# Reading a nanobody interface, substitution by substitution

The target is a DUF4363 family protein from Bacillaceae, and the binder is a 123-residue nanobody.

Target: MAKRSLFFVLMILLSGCTTKIGEDVFITQVDELELALDQQDWNQITHYAEELKTVYQDEKWKIQLIGDEGEYEGLLESINKLIAATKEKDIKNVRMELASTKTLIEDIYSL

Starting design: EVQLVESGGGVVQPGGSLRLSCAASGFTISTYNMLWYRQAAGIERELIASINTDGGTLYVDSVKGRFTISRDNSENTMYLQMNSLRAEDTGLYYCTASLAFEFSVSGSQGHYWGQGTLVTVSS

The two are predicted to dock like this:
């Protein structure tokens, strides 16, 4: 198990050009959510917030290979707070948690 | 290999129309949101339109009513119909998908951006 995980990490690092692409997946979801917030359509806001969690779940295994445990667990927490704020239709809190989510995404991929 | 290829850009007069295409290969677009970004000289790339898997659309205010994003999952292609073009629409147009990044052990490219297609609106 440890040898396989180290091999994947080394292959990712040697690829070089792949780290920014992973961040782009999260950032495109954030961009869509920000645009939905500007239109104040709560059905779309909720939809894109839930999609962000789906992207996290799909990318989690890759993030665990390259990220700090505190960073990827903090990202999940921020996404859950974001979703909770959408359920209360609290647009100010949604924007605040989205800003935190963006910062955590940038931290994970900045290595 | 994942690829997105933009086409349909060109030089057009104000008030004119263009239709951009984004052809995908190496994945099927049917399960992804598809997005158009625009980059003008000296400005960061901005999201201008998106279409989700259910057909729901988003537009930035500056293009709303003039641009129409659409998708044809059977052709694995997304489109941007651009009408009533203005000088401020000049820029490099990129397509992308909300696709999870794919790592590969043996040299696959998880490349979701094309090189873009240039739109120039000038008299």
């Amino acid at each position: 198990m440890a040898k396989r995980s180290l091999f994947f990490v080394l292959m990712i690092l040697l690829s070089g050009c792949t780290t920014k692409i992973g961040e782009d997946v999260f950032i495109t979801q954030v961009d869509e959510l920000e645009l939905a917030l500007d239109q104040q359509d709560w059905n779309q806001i909720t939809h894109y917030a839930e999609e962000l969690k789906t992207v996290y779940q799909d990318e989690k295994w890759k993030i665990q290979l390259i990220g700090d445990e505190g960073e990827y667990e903090g990202l999940l927490e921020s996404i859950n707070k974001l979703i909770a704020a959408t359920k209360e239709k609290d647009i100010k809190n949604v924007r605040m948690e989205l800003a935190s989510t963006k910062t955590l995404i940038e931290d994970i991929y900045s290595l | 290999e994942v690829q997105l290829v933009e086409s349909g850009g060109g030089v057009v007069q104000p008030g004119g129309s263009l239709r951009l295409s984004c052809a995908a290969s190496g994945f099927t677009i049917s399960t992804y949101n598809m997005l158009w970004y625009r980059q003008a000289a000296g400005i960061e790339r901005e999201l201008i339109a998106s279409i989700n898997t259910d057909g729901g659309t988003l537009y930035v205010d500056s293009v709303k009513g003039r641009f129409t994003i659409s998708r044809d999952n059977s052709e694995n292609t997304m489109y941007l119909q651009m009408n009533s073009l203005r000088a401020e629409d000049t820029g490099l147009y990129y397509c992308t998908a909300s696709l999870a990044f794919e790592f590969s052990v043996s040299g696959s490219q998880g490349h979701y951006w094309g090189q873009g297609t240039l739109v120039t609106v000038s008299s």

All structures and binding effects here are computed, not measured. Numbering runs sequentially along each chain and follows no antibody scheme.

The starting design sits against a helical, largely acidic surface. Binder residues N33, L35, L47, S50 and L58 gather around target E32. Framework Y37 hydrogen bonds to target D31, the backbone of binder Y59 to target Q39, and CDR3's S98 to target Q29. Every substitution is made in the binder, and each variant is compared with the baseline, the best design so far.

## N33Y

N33 in CDR1 hydrogen bonds to target E32 and E51. The N33Y variant's predicted affinity sinks far below the baseline. The model cannot place this variant reliably, so its contacts are unknown. A tyrosine ring may be too bulky for a spot between acidic side chains.

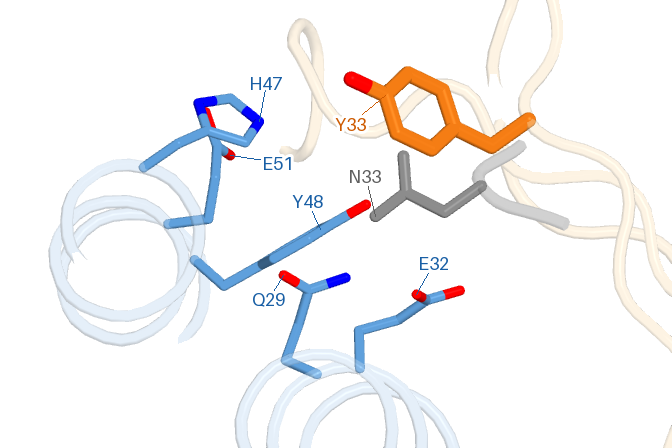
N33Y near target E32 and E51, with the old side chain in gray, the new one in orange and target residues in blue. The close-ups each come from a single predicted structure, whose polar contacts are dashed; only those that persist from model to model count as bonds in the text.

## L58S

L58 in CDR2 rests against target E32, L35, A36, Q44 and Y48. Calculations indicate that L58S strongly disfavors complex formation. No trustworthy pose emerges, but small, polar serine presumably cannot cover the patch that leucine does.

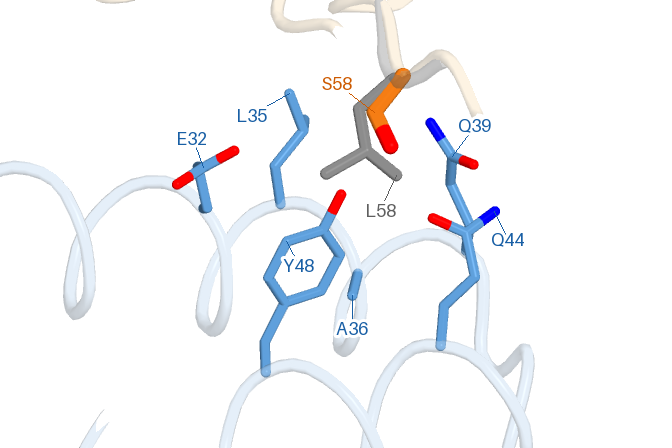
L58S laid onto the baseline pose, beside target L35, A36 and Y48.

## F101K

F101 in CDR3 only grazes target V25, E59 and K62. Per the model, F101K probably lowers affinity sharply. The bound arrangement is uncertain, and such faint original contacts do not explain the loss. This position may need an uncharged side chain with a broad nonpolar surface.

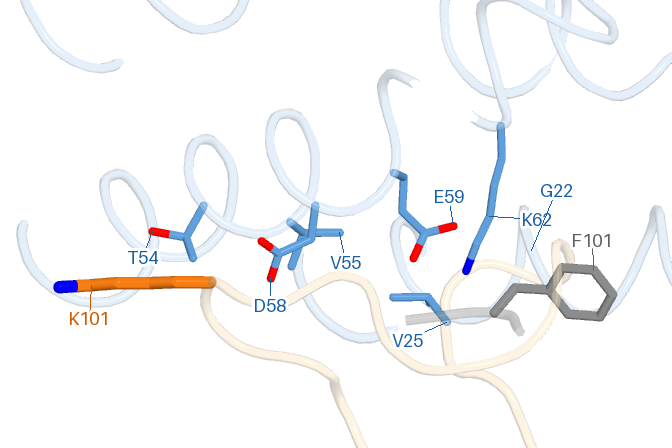
F101K laid onto the baseline pose, near target V25, E59 and K62.

## S98R

S98 in CDR3 hydrogen bonds to target Q29. The computed result for S98R is much tighter binding, and it becomes the baseline.

Arginine forms a salt bridge with target E32, hydrogen bonds to target T28 and lies against target Q29. Its length and positive charge likely suit this acidic site. The pose also shifts: binder V60 meets target L35 and binder F101 meets target T54, while binder N33 loses its bond to target E51 and binder L58 leaves target Y48.

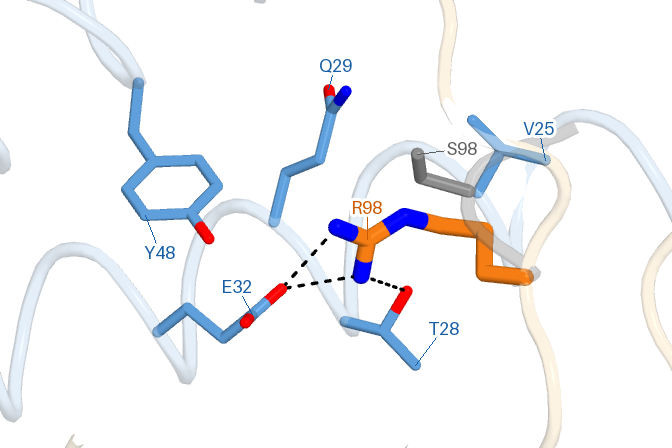
S98R with target T28, Q29 and E32.

## S104R

S104 in CDR3 brushes target D58. The S104R variant's predicted affinity stays about level with the baseline, so serine remains. Arginine makes a salt bridge with target D58, and binder W113 gains a hydrogen bond to target D24. A peripheral charge pair may only just repay the cost of shedding water and ordering a flexible side chain.

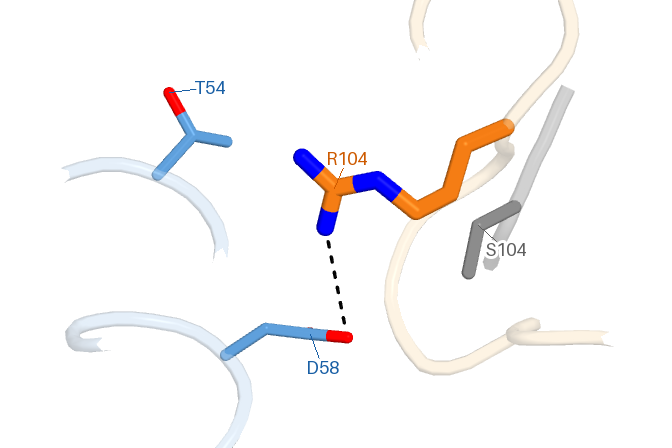
S104R with target T54 and D58.

## N52I

N52 in CDR2 makes light contact with target Q44 and Y48. Calculations indicate that N52I makes complex formation much less favorable. Isoleucine only skims target E32 and Y48, so the contacts leave the size of this drop unexplained.

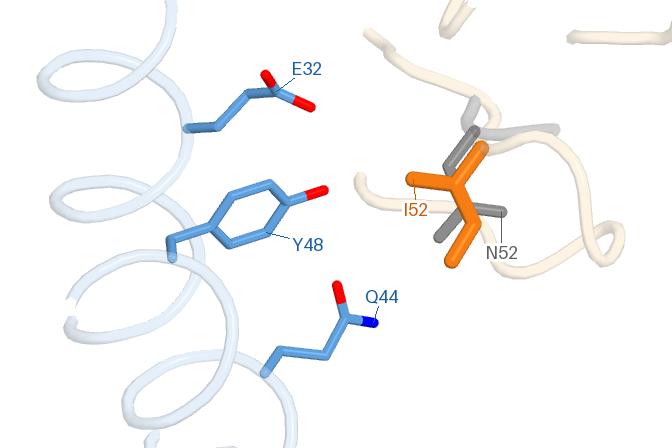
N52I with target E32, Q44 and Y48.

## E102R

E102 in CDR3 sits close to another negative charge, target E51. Per the model, E102R probably leaves affinity about unchanged, and it is not kept. The like-charge pairing disappears and binder L58 regains target Y48, but arginine finds no lasting partner. The original repulsion may cost little.

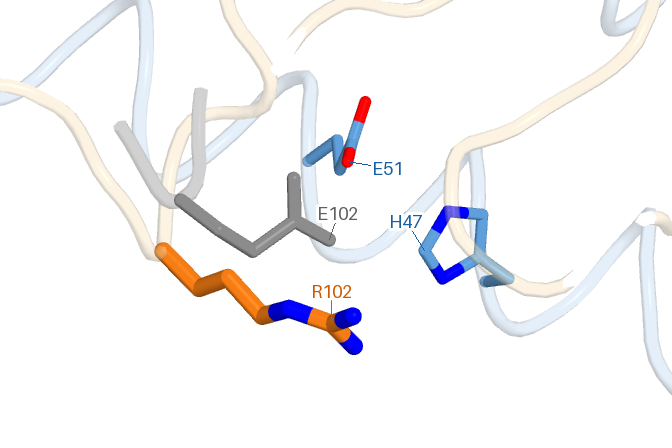
E102R with target H47 and E51.

## L58N

Binder L58 now lies against target E32, L35, A36 and Q44. For L58N, the computation gives much weaker binding. It yields no dependable pose. Asparagine is close to leucine in size, which suggests that this position needs nonpolar character as well as volume.

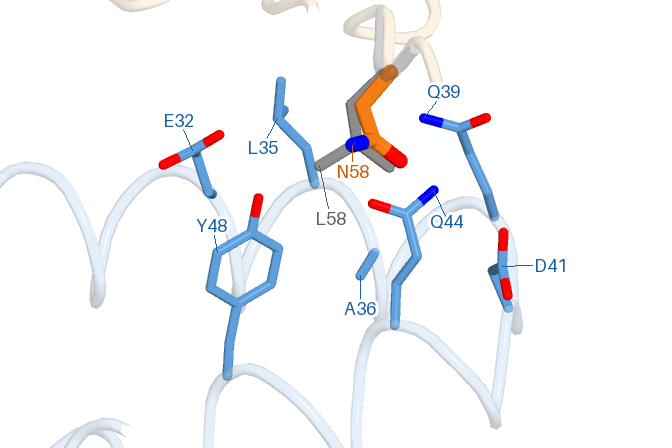
L58N laid onto the baseline pose, beside target L35, A36 and Q44.

## F101Y

In the shifted pose, binder F101 nestles against target E51, T54 and V55. The F101Y variant's modelled affinity roughly matches the baseline, which stands. Tyrosine keeps that packing and adds a backbone hydrogen bond to target E51. The extra hydroxyl appears to offer little.

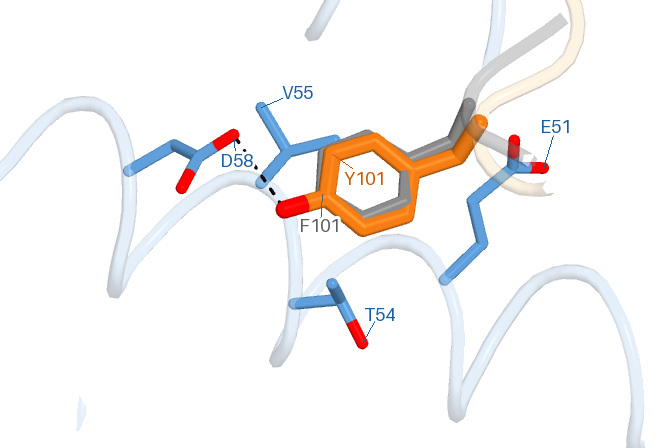
F101Y with target E51, T54 and V55.

## R98E and E102R

This variant reverses two CDR3 charges: R98, which pairs with target E32, and E102, which lies near target E51. Calculations indicate that R98E with E102R disfavors complex formation.

Binder E98 hydrogen bonds to target T28 and Q29 but brings negative charge near target E32 and E51, and binder S50 loses its hold on target E32. Binder R102 again has no stable partner. Since E102R alone is about neutral, the reversal at 98 is the likely cause.

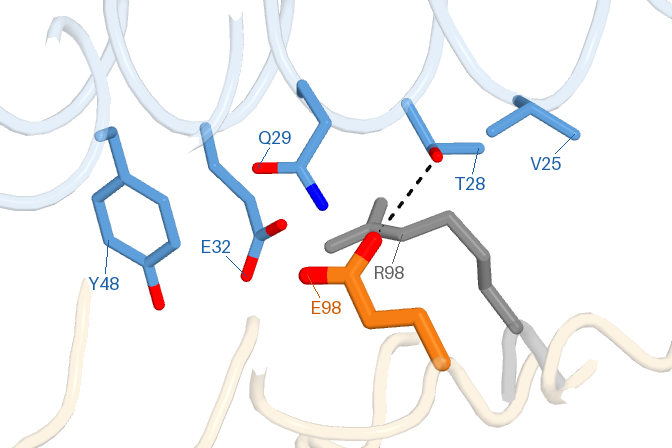
R98E with target T28, Q29 and E32.

## R98Q

Binder R98 engages target T28, Q29 and E32, and here glutamine replaces it. Per the model, R98Q probably lowers affinity. Glutamine makes only glancing contact with target V25, T28 and Q29, and the salt bridge is gone. A neutral polar group seems a poor stand-in for arginine's charge and reach.

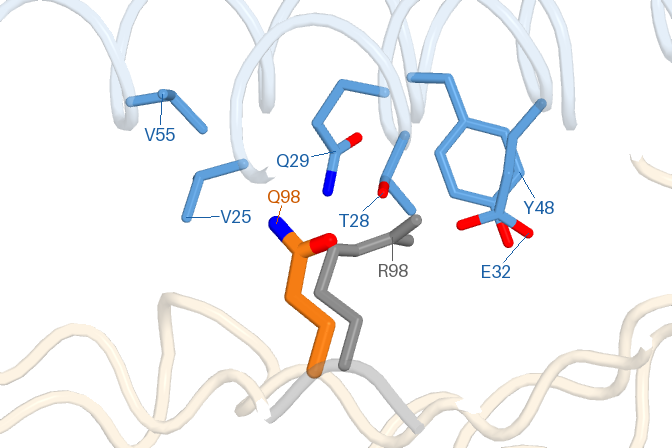
R98Q with target V25, T28, Q29 and E32.

## F101L

The ring of binder F101 covers target E51, T54 and V55. Computed binding is tighter with F101L, which joins S98R in the baseline.

Leucine touches the same residues, while binder L58 recovers target Y48 and binder W113 hydrogen bonds to target D24. A smaller nonpolar side chain may preserve the local packing while letting the rest of the interface settle.

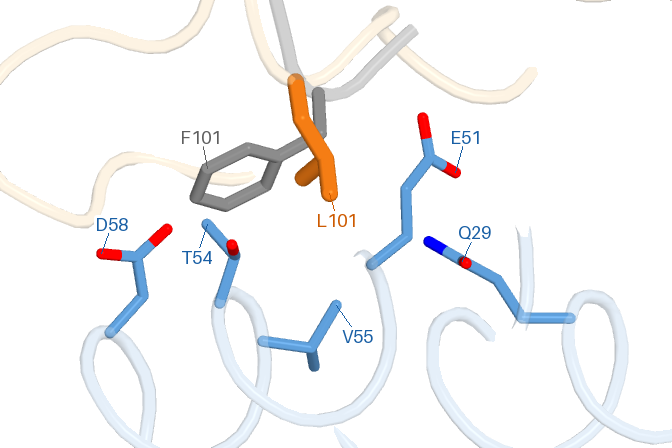
F101L with target E51, T54 and V55.

## S106G and H111V

In CDR3, S106 has no consistent contact with the target, while H111 leans on target D24 and V25. With S106G and H111V together, predicted affinity rises above the baseline, and both are carried forward.

Glycine remains out of contact, valine keeps histidine's partners, and binder K64 now reaches target Q39. Valine may fit better, or glycine may ease the loop's shape, but neither substitution is tested alone.

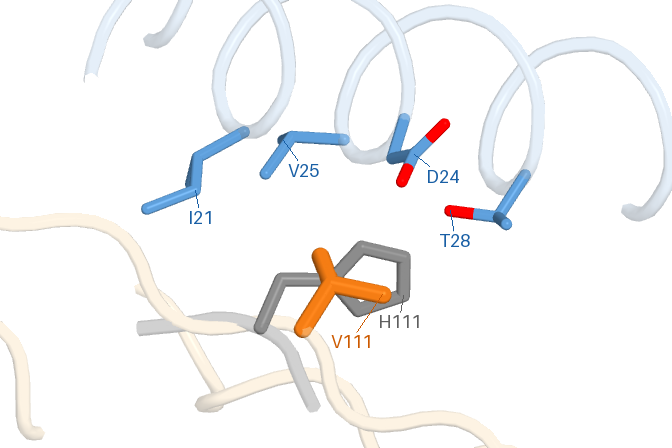
H111V with target D24 and V25.

## S50H

S50 in CDR2 sits against target E32 and hydrogen bonds to it. Calculations indicate that S50H strongly disfavors complex formation.

Histidine hydrogen bonds to target E32 and Y48, and binder R98 gains a salt bridge with target E51. However, binder L58 loses target E32 and Y48, and binder Y37 no longer rests on target T28. The larger side chain probably disrupts packing that the new polar contacts cannot replace.

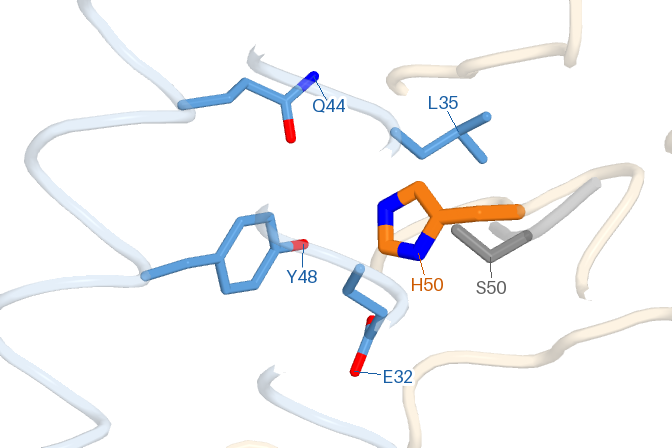
S50H with target E32 and Y48.

## L58Y and G110L

Binder L58 spans target E32, L35, A36, Q44 and Y48, while G110 in CDR3 just reaches target I21. Per the model, L58Y with G110L probably cuts affinity steeply.

Tyrosine keeps target L35 and A36 and hydrogen bonds to target D41 and Q44, but gives up target E32 and Y48. Binder S50 also loses target E32, and binder L110 finds no regular partner. The ring may fit poorly, though the loss cannot be assigned to either substitution.

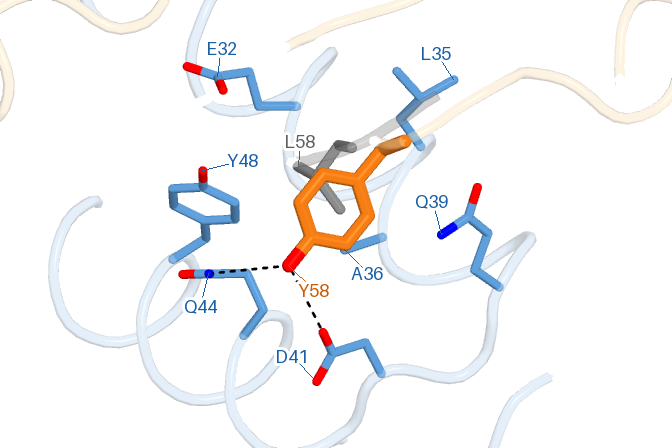
L58Y with target L35, A36, D41 and Q44.

## L58N on the updated baseline

Asparagine again replaces binder L58, whose patch around target L35 and A36 now includes target Y48. The computed result is much weaker binding.

This time there is a pose to inspect. Asparagine touches target L35 and hydrogen bonds to target Q39, but abandons the rest of leucine's patch, and binder S50 loses target E32. As with serine, lost nonpolar coverage is the likely problem.

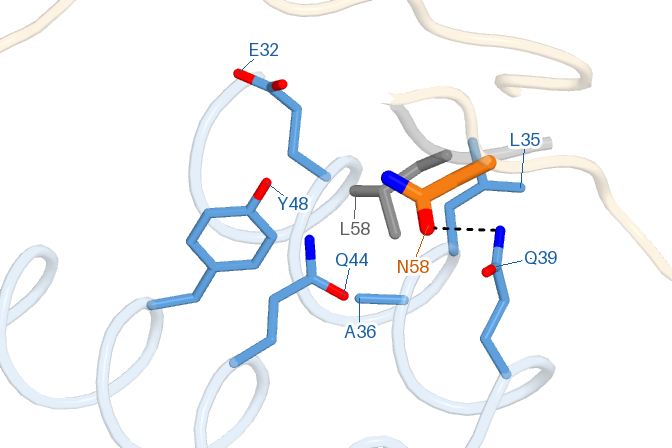
L58N with target L35, A36, Q39 and Y48.

## S98R, F101L, S106G and H111V together

The best design overall: EVQLVESGGGVVQPGGSLRLSCAASGFTISTYNMLWYRQAAGIERELIASINTDGGTLYVDSVKGRFTISRDNSENTMYLQMNSLRAEDTGLYYCTARLALEFSVGGSQGVYWGQGTLVTVSS

It carries these four substitutions and is predicted to bind far better than the start, with a confidently modelled interface.

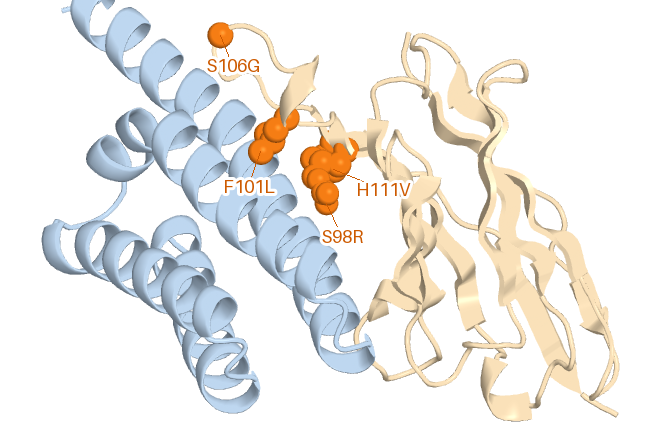
The whole final complex, with the target in pale blue, the binder in pale orange and side chains that differ from the start as orange spheres.

## What this target wants

The predictions favor an interface built around target E32, with arginine at binder position 98 supplying a salt bridge and a small serine at 50 supplying a hydrogen bond. They also favor leucine at binder 58, across target L35, A36 and Y48, and leucine over an aromatic ring at binder 101, against target T54 and V55. Binder G106 and V111 are favored as a pair. Framework Y37, L47 and W113 add contacts, though no variant tests them.

In the binder, the predictions argue against polar replacements at 58, glutamate or glutamine at 98, lysine at 101, tyrosine at 33, histidine at 50 and isoleucine at 52. Arginine at 102 or 104 brings no expected gain, so even on this acidic surface positive charge needs the right location. Extra hydrogen bonds are not favored when they come at the expense of central packing.